# Tuning a minibinder against UPF0225 protein GHA_02128

The starting design was a 90-residue minibinder directed at the UPF0225 protein GHA_02128. All structures and outcomes here were computed, and none was checked by experiment.

Target sequence: MPLSPHAACPCGRTTAQGLPVAYADCCARFVEHFDTAPAPDAEHLMRSRYSAFVTENAPYLLATWHPSQRPATLDFEAGAKWLGLQVKAFQATGAATAEVEFVARFRVGGRAVRLHERSRFVHEDGRWFYVDGDQF

Starting binder: GEEEEAVREVLSFFAFLLRFFPKNRRKFAQQLRIFKRRVAGEDEDDEDDEDDGPLTLDIFYKILHINGGFSLPELRRIRREFEEYKRRQQ

Predicted complex (target, then binder):
């Protein structure tokens, strides 16, 4: 199901006043304009990938996965209900590499699951890509 | 009980994966540590009041698809191999 442009962005970004940022003004800038608007850094890419999981946007997820770790297909028949995202840290680790630490929560099969990951990203050919991460 | 049997099956599955799928050993070891913490009740989130029963192998297949980069056809094959492995151990 596509999101309304006016809906709160799934990634949970807020204004300085603590109000939700709309999807159109947040992750949609990258998810809906892949060819022309690459995410400007790993943190923006990570948030946009979370929003793409919420909206089951397999093309965006596959295209932003580094080829070395990219799955052949991504299928949403398993179904997950995403419950939220908290970005905990973001840092450059080299000239073309970065890490983002986050907690995401989702429900699958009636069970809540907490995903705490420090994800690695690389910048290649003008774009950031997700590589892999360590889970806690 | 039913929860203890589900936990044993998931632990047996991870032992199988670590033995027979060495290319993914790091990822499987990470998932096993997370599973063990969850079973021990060491998760800090009190927002899980909507949980429905035990952590089953079916749920872990879905988690591996979402988080682990495995396609559903790959996971169905792995599941079939695990069930075959279990039968041979009997």
């Amino acid at each position: 199901m596509p999101l309304s442009p006016h809906a709160a962005c799934p990634c949970g970004r807020t204004t300085a006043q603590g109000l939700p940022v709309a999807y159109a003004d947040c992750c949609a800038r990258f998810v809906e304009h892949f060819d022309t608007a690459p995410a400007p850094d790993a943190e923006h890419l990570m948030r946009s990938r979370y929003s793409a999981f919420v909206t089951e946007n397999a093309p965006y997820l596959l295209a932003t996965w580094h080829p070395s770790q990219r799955p052949a297909t991504l299928d949403f028949e398993a179904g997950a209900k995403w419950l939220g995202l908290q970005v905990k840290a973001f840092q450059a680790t080299g000239a073309a590499t970065a890490e983002v630490e986050f907690v995401a929560r989702f429900r699958v099969g009636g069970r809540a699951v907490r995903l705490h990951e420090r994800s690695r990203f690389v910048h290649e050919d003008g774009r950031w890509f997700y590589v892999d991460g360590d889970q806690f | 009980g039913e929860e203890e049997e589900a936990v044993r099956e998931v632990l047996s599955f991870f032992a199988f994966l670590l033995r027979f799928f060495p290319k993914n050993r790091r990822k499987f070891a990470q998932q096993l540590r997370i599973f063990k913490r969850r079973v021990a009740g060491e998760d800090e989130d009190d927002e899980d009041d909507e949980d429905d029963g035990p952590l089953t192998l079916d749920i872990f297949y879905k988690i591996l698809h979402i988080n682990g980069g495995f396609s559903l056809p790959e996971l169905r094959r792995i599941r079939r191999e695990f069930e075959e492995y279990k039968r041979r151990q009997q």

The binder's helix 2 lay against the target's C-terminal D134, Q135 and F136. An acidic binder loop ran past target R105, R107 and R111. Helix 3 covered target W82, F106 and V108 and reached toward the acidic D75 and E77.

Each step made one or more swaps in the parent, meaning the best binder up to that point.

## Step 1: Q30E

Q30E, in helix 2, was modeled and appeared to impair binding. The glutamine had hydrogen-bonded to target D134 and the backbone of Q135. Glutamate kept the backbone bond but set its negative charge beside D134, probably trading attraction for repulsion. The parent was kept.

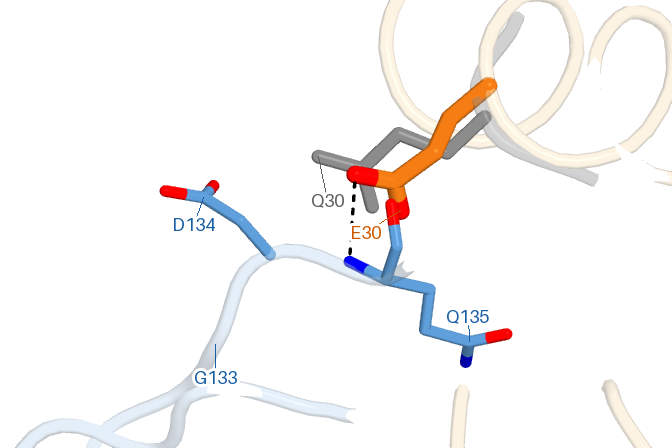
Q30E near target D134 and Q135, with the old side chain gray, the new one orange and the target's residues blue. The close-ups each come from a single predicted structure, whose polar contacts are dashed; the description keeps to bonds found in a majority of the models.

## Step 2: H65R

For predicted binding, H65R in helix 3 was beneficial. Histidine had touched target D75 and bonded to its backbone. Arginine, longer and reliably positive, formed salt bridges with both D75 and E77, which likely explained the gain. This design became the parent.

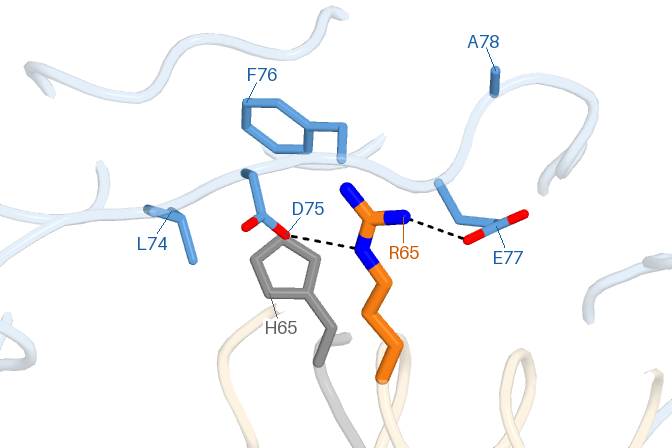
H65R beside target D75, F76 and E77.

## Step 3: I66Y

With I66Y in helix 3, the target was predicted to be held far more weakly. Isoleucine had nestled among target E77, A80, W82, F106 and V108. Tyrosine bonded to the E77 backbone but lost V108, and the binder's R65 lost its salt bridge to D75. The ring was probably too bulky here, and the swap was dropped.

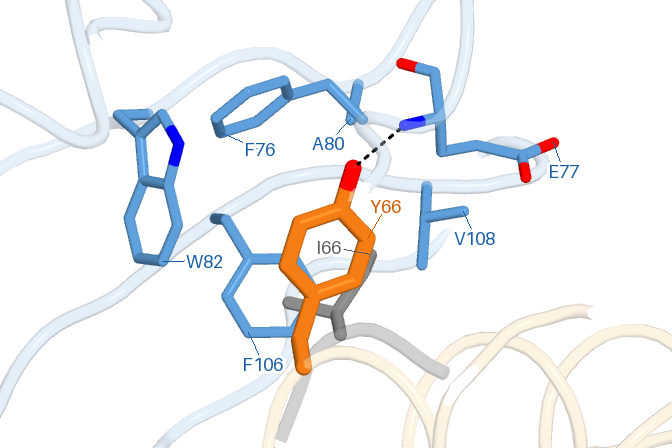
I66Y among target A80, W82, F106 and V108.

## Step 4: D45F, K62H and L72M

Against D45F, K62H and L72M together, the parent was by far the better predicted binder, and it stayed. In the parent, loop residue D45 grazed target R105 and R114, K62 in helix 3 rested against E77 and V108, and L72 in helix 4 bonded through its backbone to D75. The variant could not be placed reliably on the target, so no single swap could be blamed.

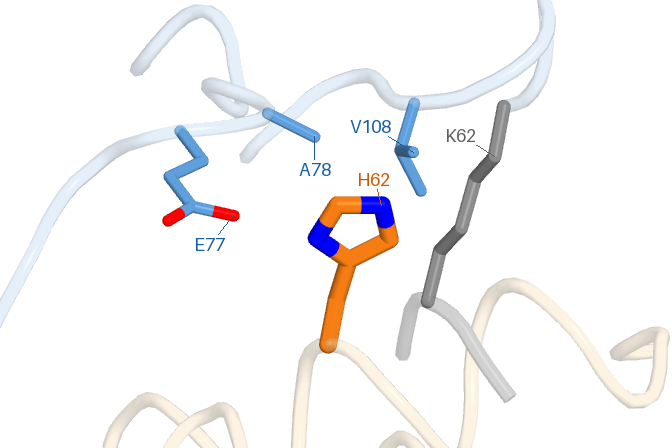
K62H with target E77, A78 and V108.

## Step 5: Q30D and P54E

Modeling Q30D with the loop swap P54E suggested weaker binding. Aspartate lost the hydrogen bond to target D134, while position 54 only brushed target R111 before and after. An acid at 30 was the likelier culprit, as in step 1, though it was not isolated. Neither swap was kept.

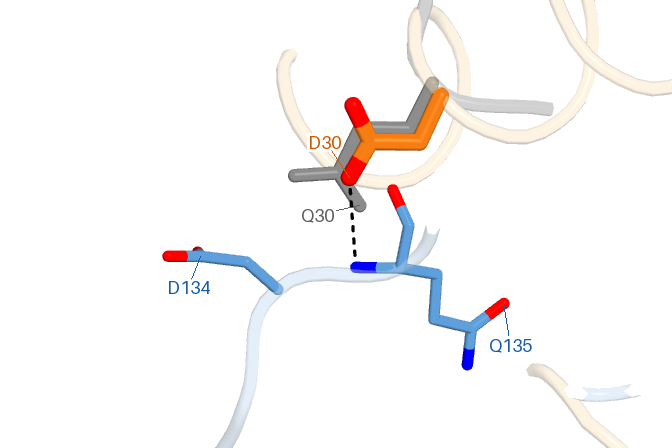
Q30D next to target D134 and Q135.

## Step 6: D52N, L55I and G69M

The loop swaps D52N, L55I and G69M together benefited predicted binding. N52 lost the aspartate's backbone bond to target G110, I55 leaned on target R111 as leucine had, and position 69 made no lasting contact either way. Elsewhere, the binder's K27 gained a salt bridge to target D132, while Q30 lost its bond to D134. The contacts offered no clear explanation, but all three swaps were carried forward.

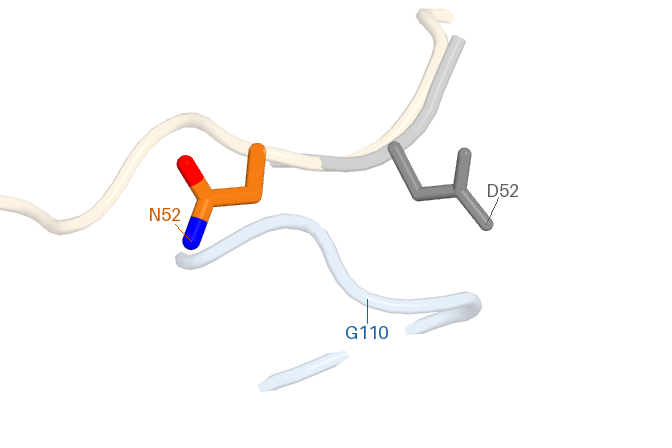
D52N near target G110.

## Step 7: F21Y and I66V

With F21Y and I66V, the target was expected to be held more tightly. Loop position 21 stayed off the interface, and valine at 66 kept target W82 and F106, touching E77 in place of F53. The binder shifted, restoring hydrogen bonds from Q30, R37 and R38 to target D134, F136 and A112. A smaller side chain may have let it settle, although F21Y could have contributed. The pair entered the parent.

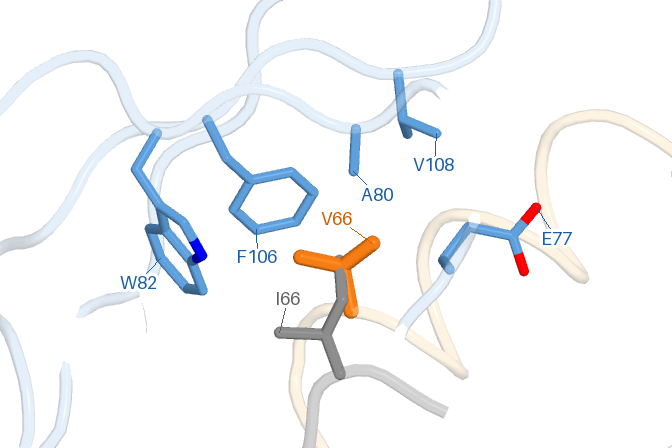
I66V near target E77, W82 and F106, with the old binder laid onto the new pose.

## Step 8: D49I and V66I

The parent outperformed D49I with V66I in predicted binding and was retained. Isoleucine at loop position 49 could not make the aspartate's hydrogen bond to the target's A112 backbone. Isoleucine at 66 added contact with target A80 and V108, but touching more residues did not rescue the pair.

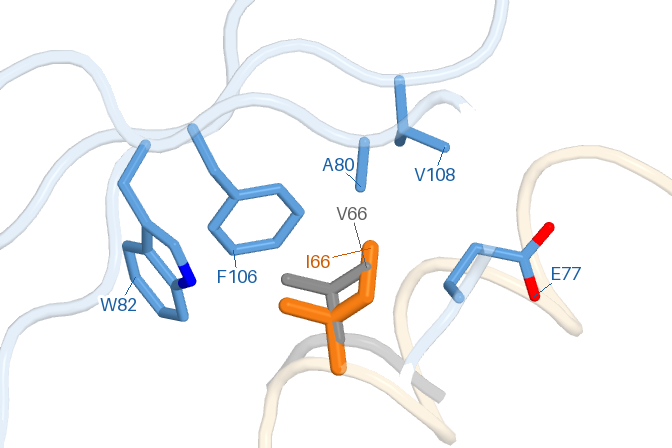
V66I among target A80, W82, F106 and V108.

## Step 9: D51E

D51E, in the acidic loop, appeared to leave modeled binding about the same. The salt bridge to target R111 gave way to a bond from the binder's backbone, and the backbone link to target G110 survived. That exchange may have been roughly even. The parent stood.

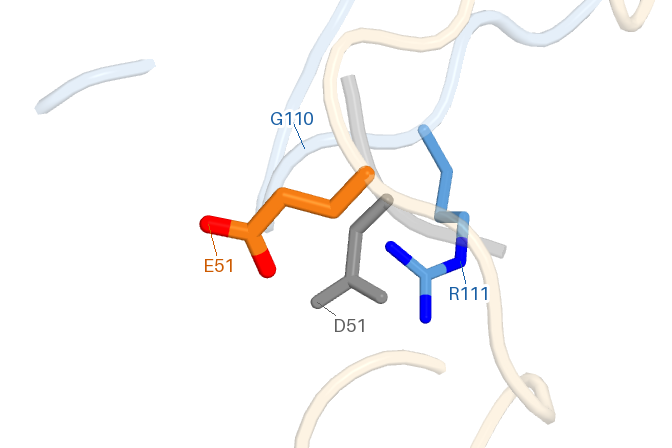
D51E beside target G110 and R111.

## Step 10: E44Y

For predicted binding, the loop swap E44Y was of little consequence. Glutamate had skimmed target R114, and tyrosine merely skimmed A112, suggesting a peripheral position. It was not adopted.

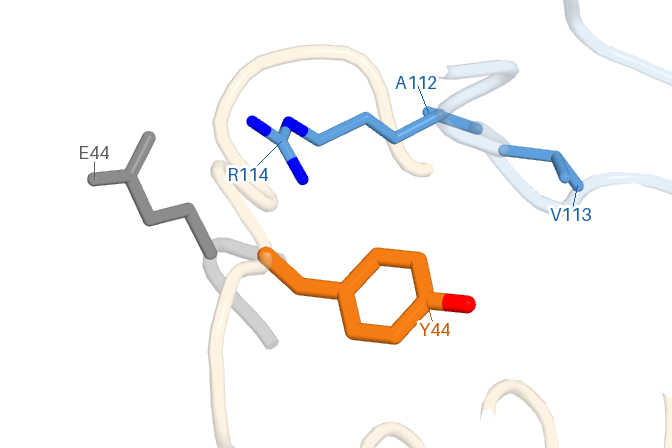
E44Y near target A112, V113 and R114.

## Step 11: Q30R

With Q30R, the computed hold on the target was far weaker. A positive charge might seem ideal beside target D134, yet arginine formed no salt bridge and lost the glutamine's hydrogen bond to it. The binder moved, and its R26 lost its own bridge to D134. Size and geometry apparently mattered as well as charge, so Q30 stayed.

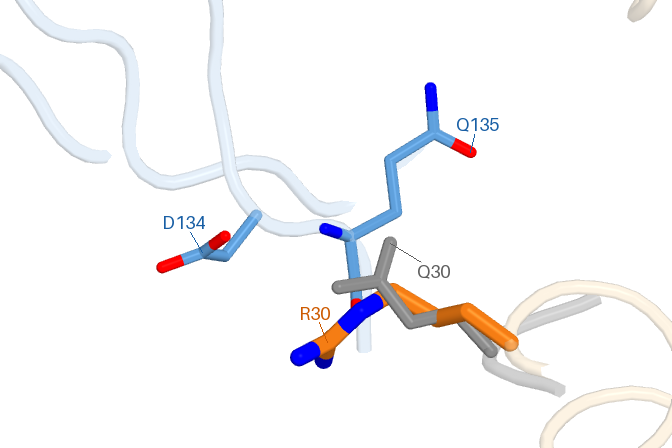
Q30R against target D134 and Q135.

## Step 12: F28Y and D51E

F28Y with D51E roughly matched the parent as a predicted binder. Position 28 in helix 2 had no lasting target contact with either ring, and E51 again traded the salt bridge to target R111 for a backbone bond. Both swaps were set aside.

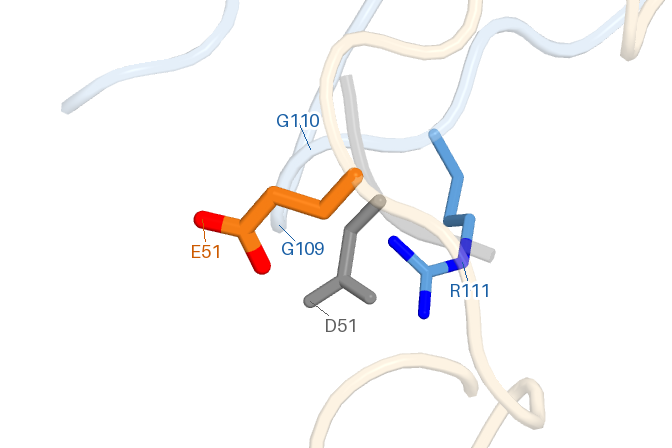
D51E with target G109, G110 and R111.

## Step 13: D51A

D51A was modeled and left binding essentially unaffected. Even alanine bonded to target G110 and R111, since it did so through its backbone. The aspartate's salt bridge therefore seemed dispensable, though the parent remained unchanged.

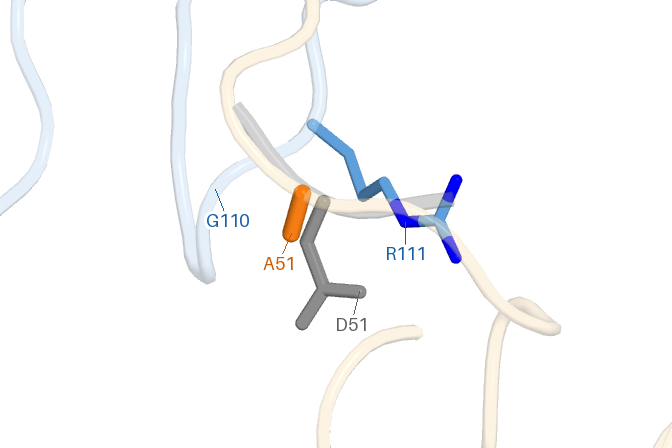
D51A beside target G110 and R111.

## Step 14: E50K and K62L

For predicted binding, E50K with K62L was very harmful. Loop residue E50 had paired with target R107 and bonded to G110, whereas lysine made no lasting contact, plausibly repelled by the nearby arginines. Leucine at 62 reached target F106 but forfeited the salt bridge to E77. Either swap could have been responsible, and both were discarded.

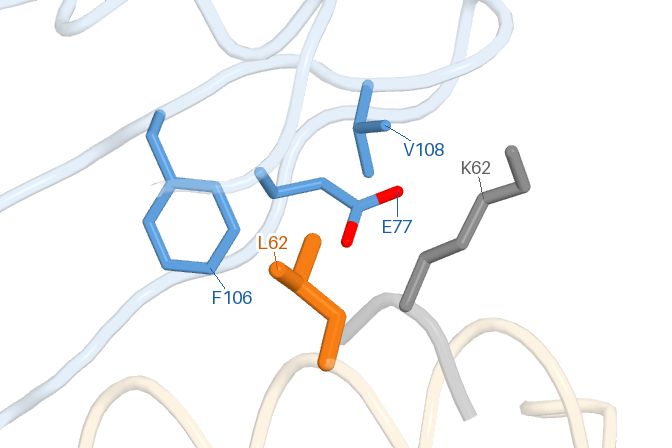
K62L near target E77, F106 and V108.

## Step 15: Q30F and D46S

With Q30F and D46S, the predicted grip was much weaker. Phenylalanine lay against target Q135 and F136 without the glutamine's hydrogen bonds, and the binder's I34 lost touch with both residues. Serine at loop position 46 gave up a salt bridge to target R105, but the binder's D45 took it over, which pointed tentatively to Q30F as the cause. The parent was kept.

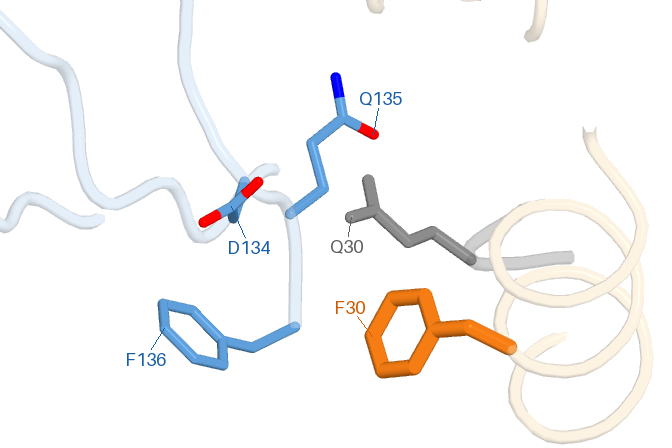
Q30F by target D134, Q135 and F136.

## Step 16: D51E and S71H

D51E with the loop swap S71H about equaled the parent in predicted binding. E51 now only grazed target R111. Serine had brushed target T73 and D75, while histidine rested against target W65 and P71. The changes may have offset each other or mattered little, and neither was retained.

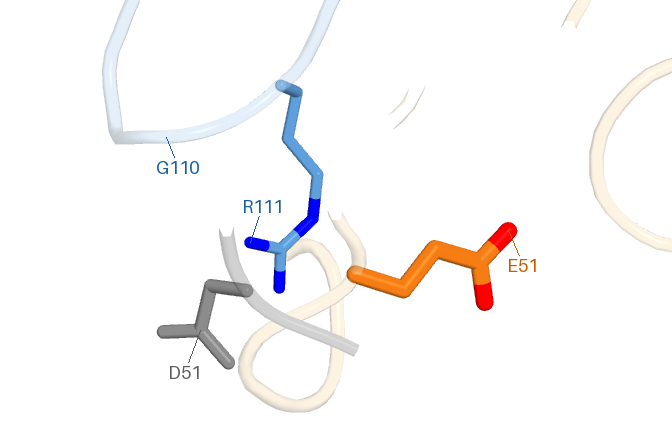
D51E near target G110 and R111.

## Step 17: D49S, I59L and N67T

D49S, I59L and N67T were modeled together and appeared to impair binding. S49 lost the bond to the target's A112 backbone. In helix 3, L59 kept target R111 and added V108, while T67 kept F106 but lost a backbone bond to Q135. The missing hydrogen bonds may have outweighed the extra packing, and the parent stayed.

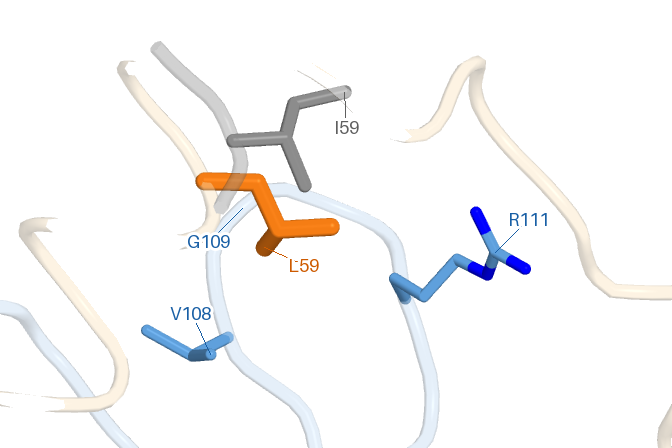
I59L among target V108, G109 and R111.

## Step 18: E50Q and L72Y

E50Q with L72Y made little difference to predicted binding. Glutamine lost the contacts with target R107 and G110, while tyrosine preserved the backbone bond to target D75. The salt bridge from position 50 thus looked inessential, hinting that step 14 had suffered from charge reversal or from K62L. The pair was not adopted.

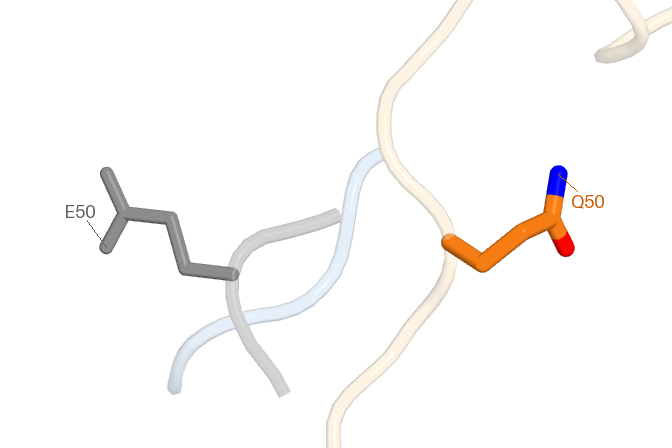
E50Q, with the old binder laid onto the new pose and no target residue close enough to draw.

## Step 19: I55V

With I55V, the target was predicted to be held far more weakly. Isoleucine had pressed against target R111, which the shorter valine scarcely reached. The binder shifted, and its Q30, R38 and D46 lost their links to target D134, A112 and R105. One carbon's worth of packing may have helped anchor the whole pose, and the swap was rejected.

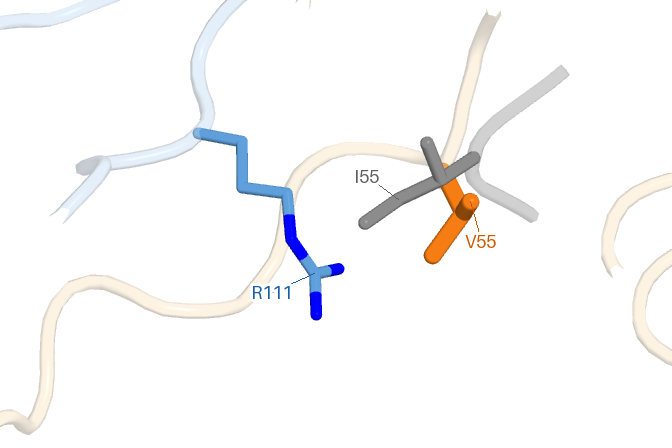
I55V beside target R111.

## The final design

The best design came from step 7 and carried F21Y, D52N, L55I, H65R, I66V and G69M. It was predicted to bind far better than the start, with a confidently modeled interface.

Final binder: GEEEEAVREVLSFFAFLLRFYPKNRRKFAQQLRIFKRRVAGEDEDDEDDEDNGPITLDIFYKILRVNGMFSLPELRRIRREFEEYKRRQQ

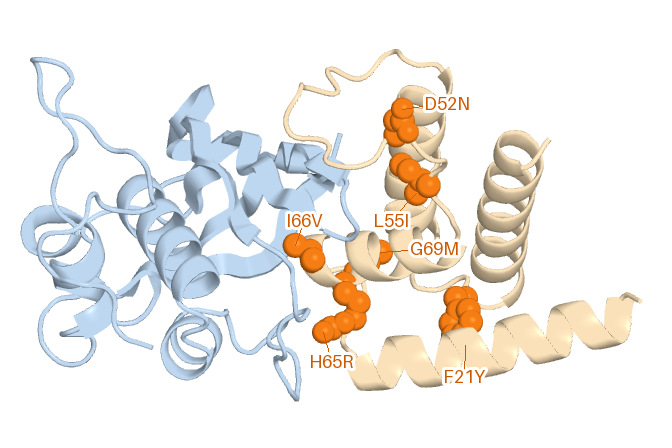
The final complex, with the target pale blue, the binder pale orange and side chains that differ from the start as orange spheres.

## What this target wants from a binder

The predictions favored a neutral glutamine at binder position 30, hydrogen-bonding to target D134 and Q135. Every design with an acid, arginine or phenylalanine there fared worse. In helix 3, they favored arginine at 65 facing target D75 and E77, and a compact hydrophobic residue at 66 over target W82 and F106, where tyrosine did badly. At 55, they favored a nonpolar side chain long enough to reach target R111, as isoleucine did and valine scarcely could.

The acidic loop complemented the target's arginines, yet tolerated the loss of a single charge at 44, 50 or 51. Less certainly, since these swaps came in combinations, the predictions favored keeping D49 and K62 and avoiding a positive charge at 50.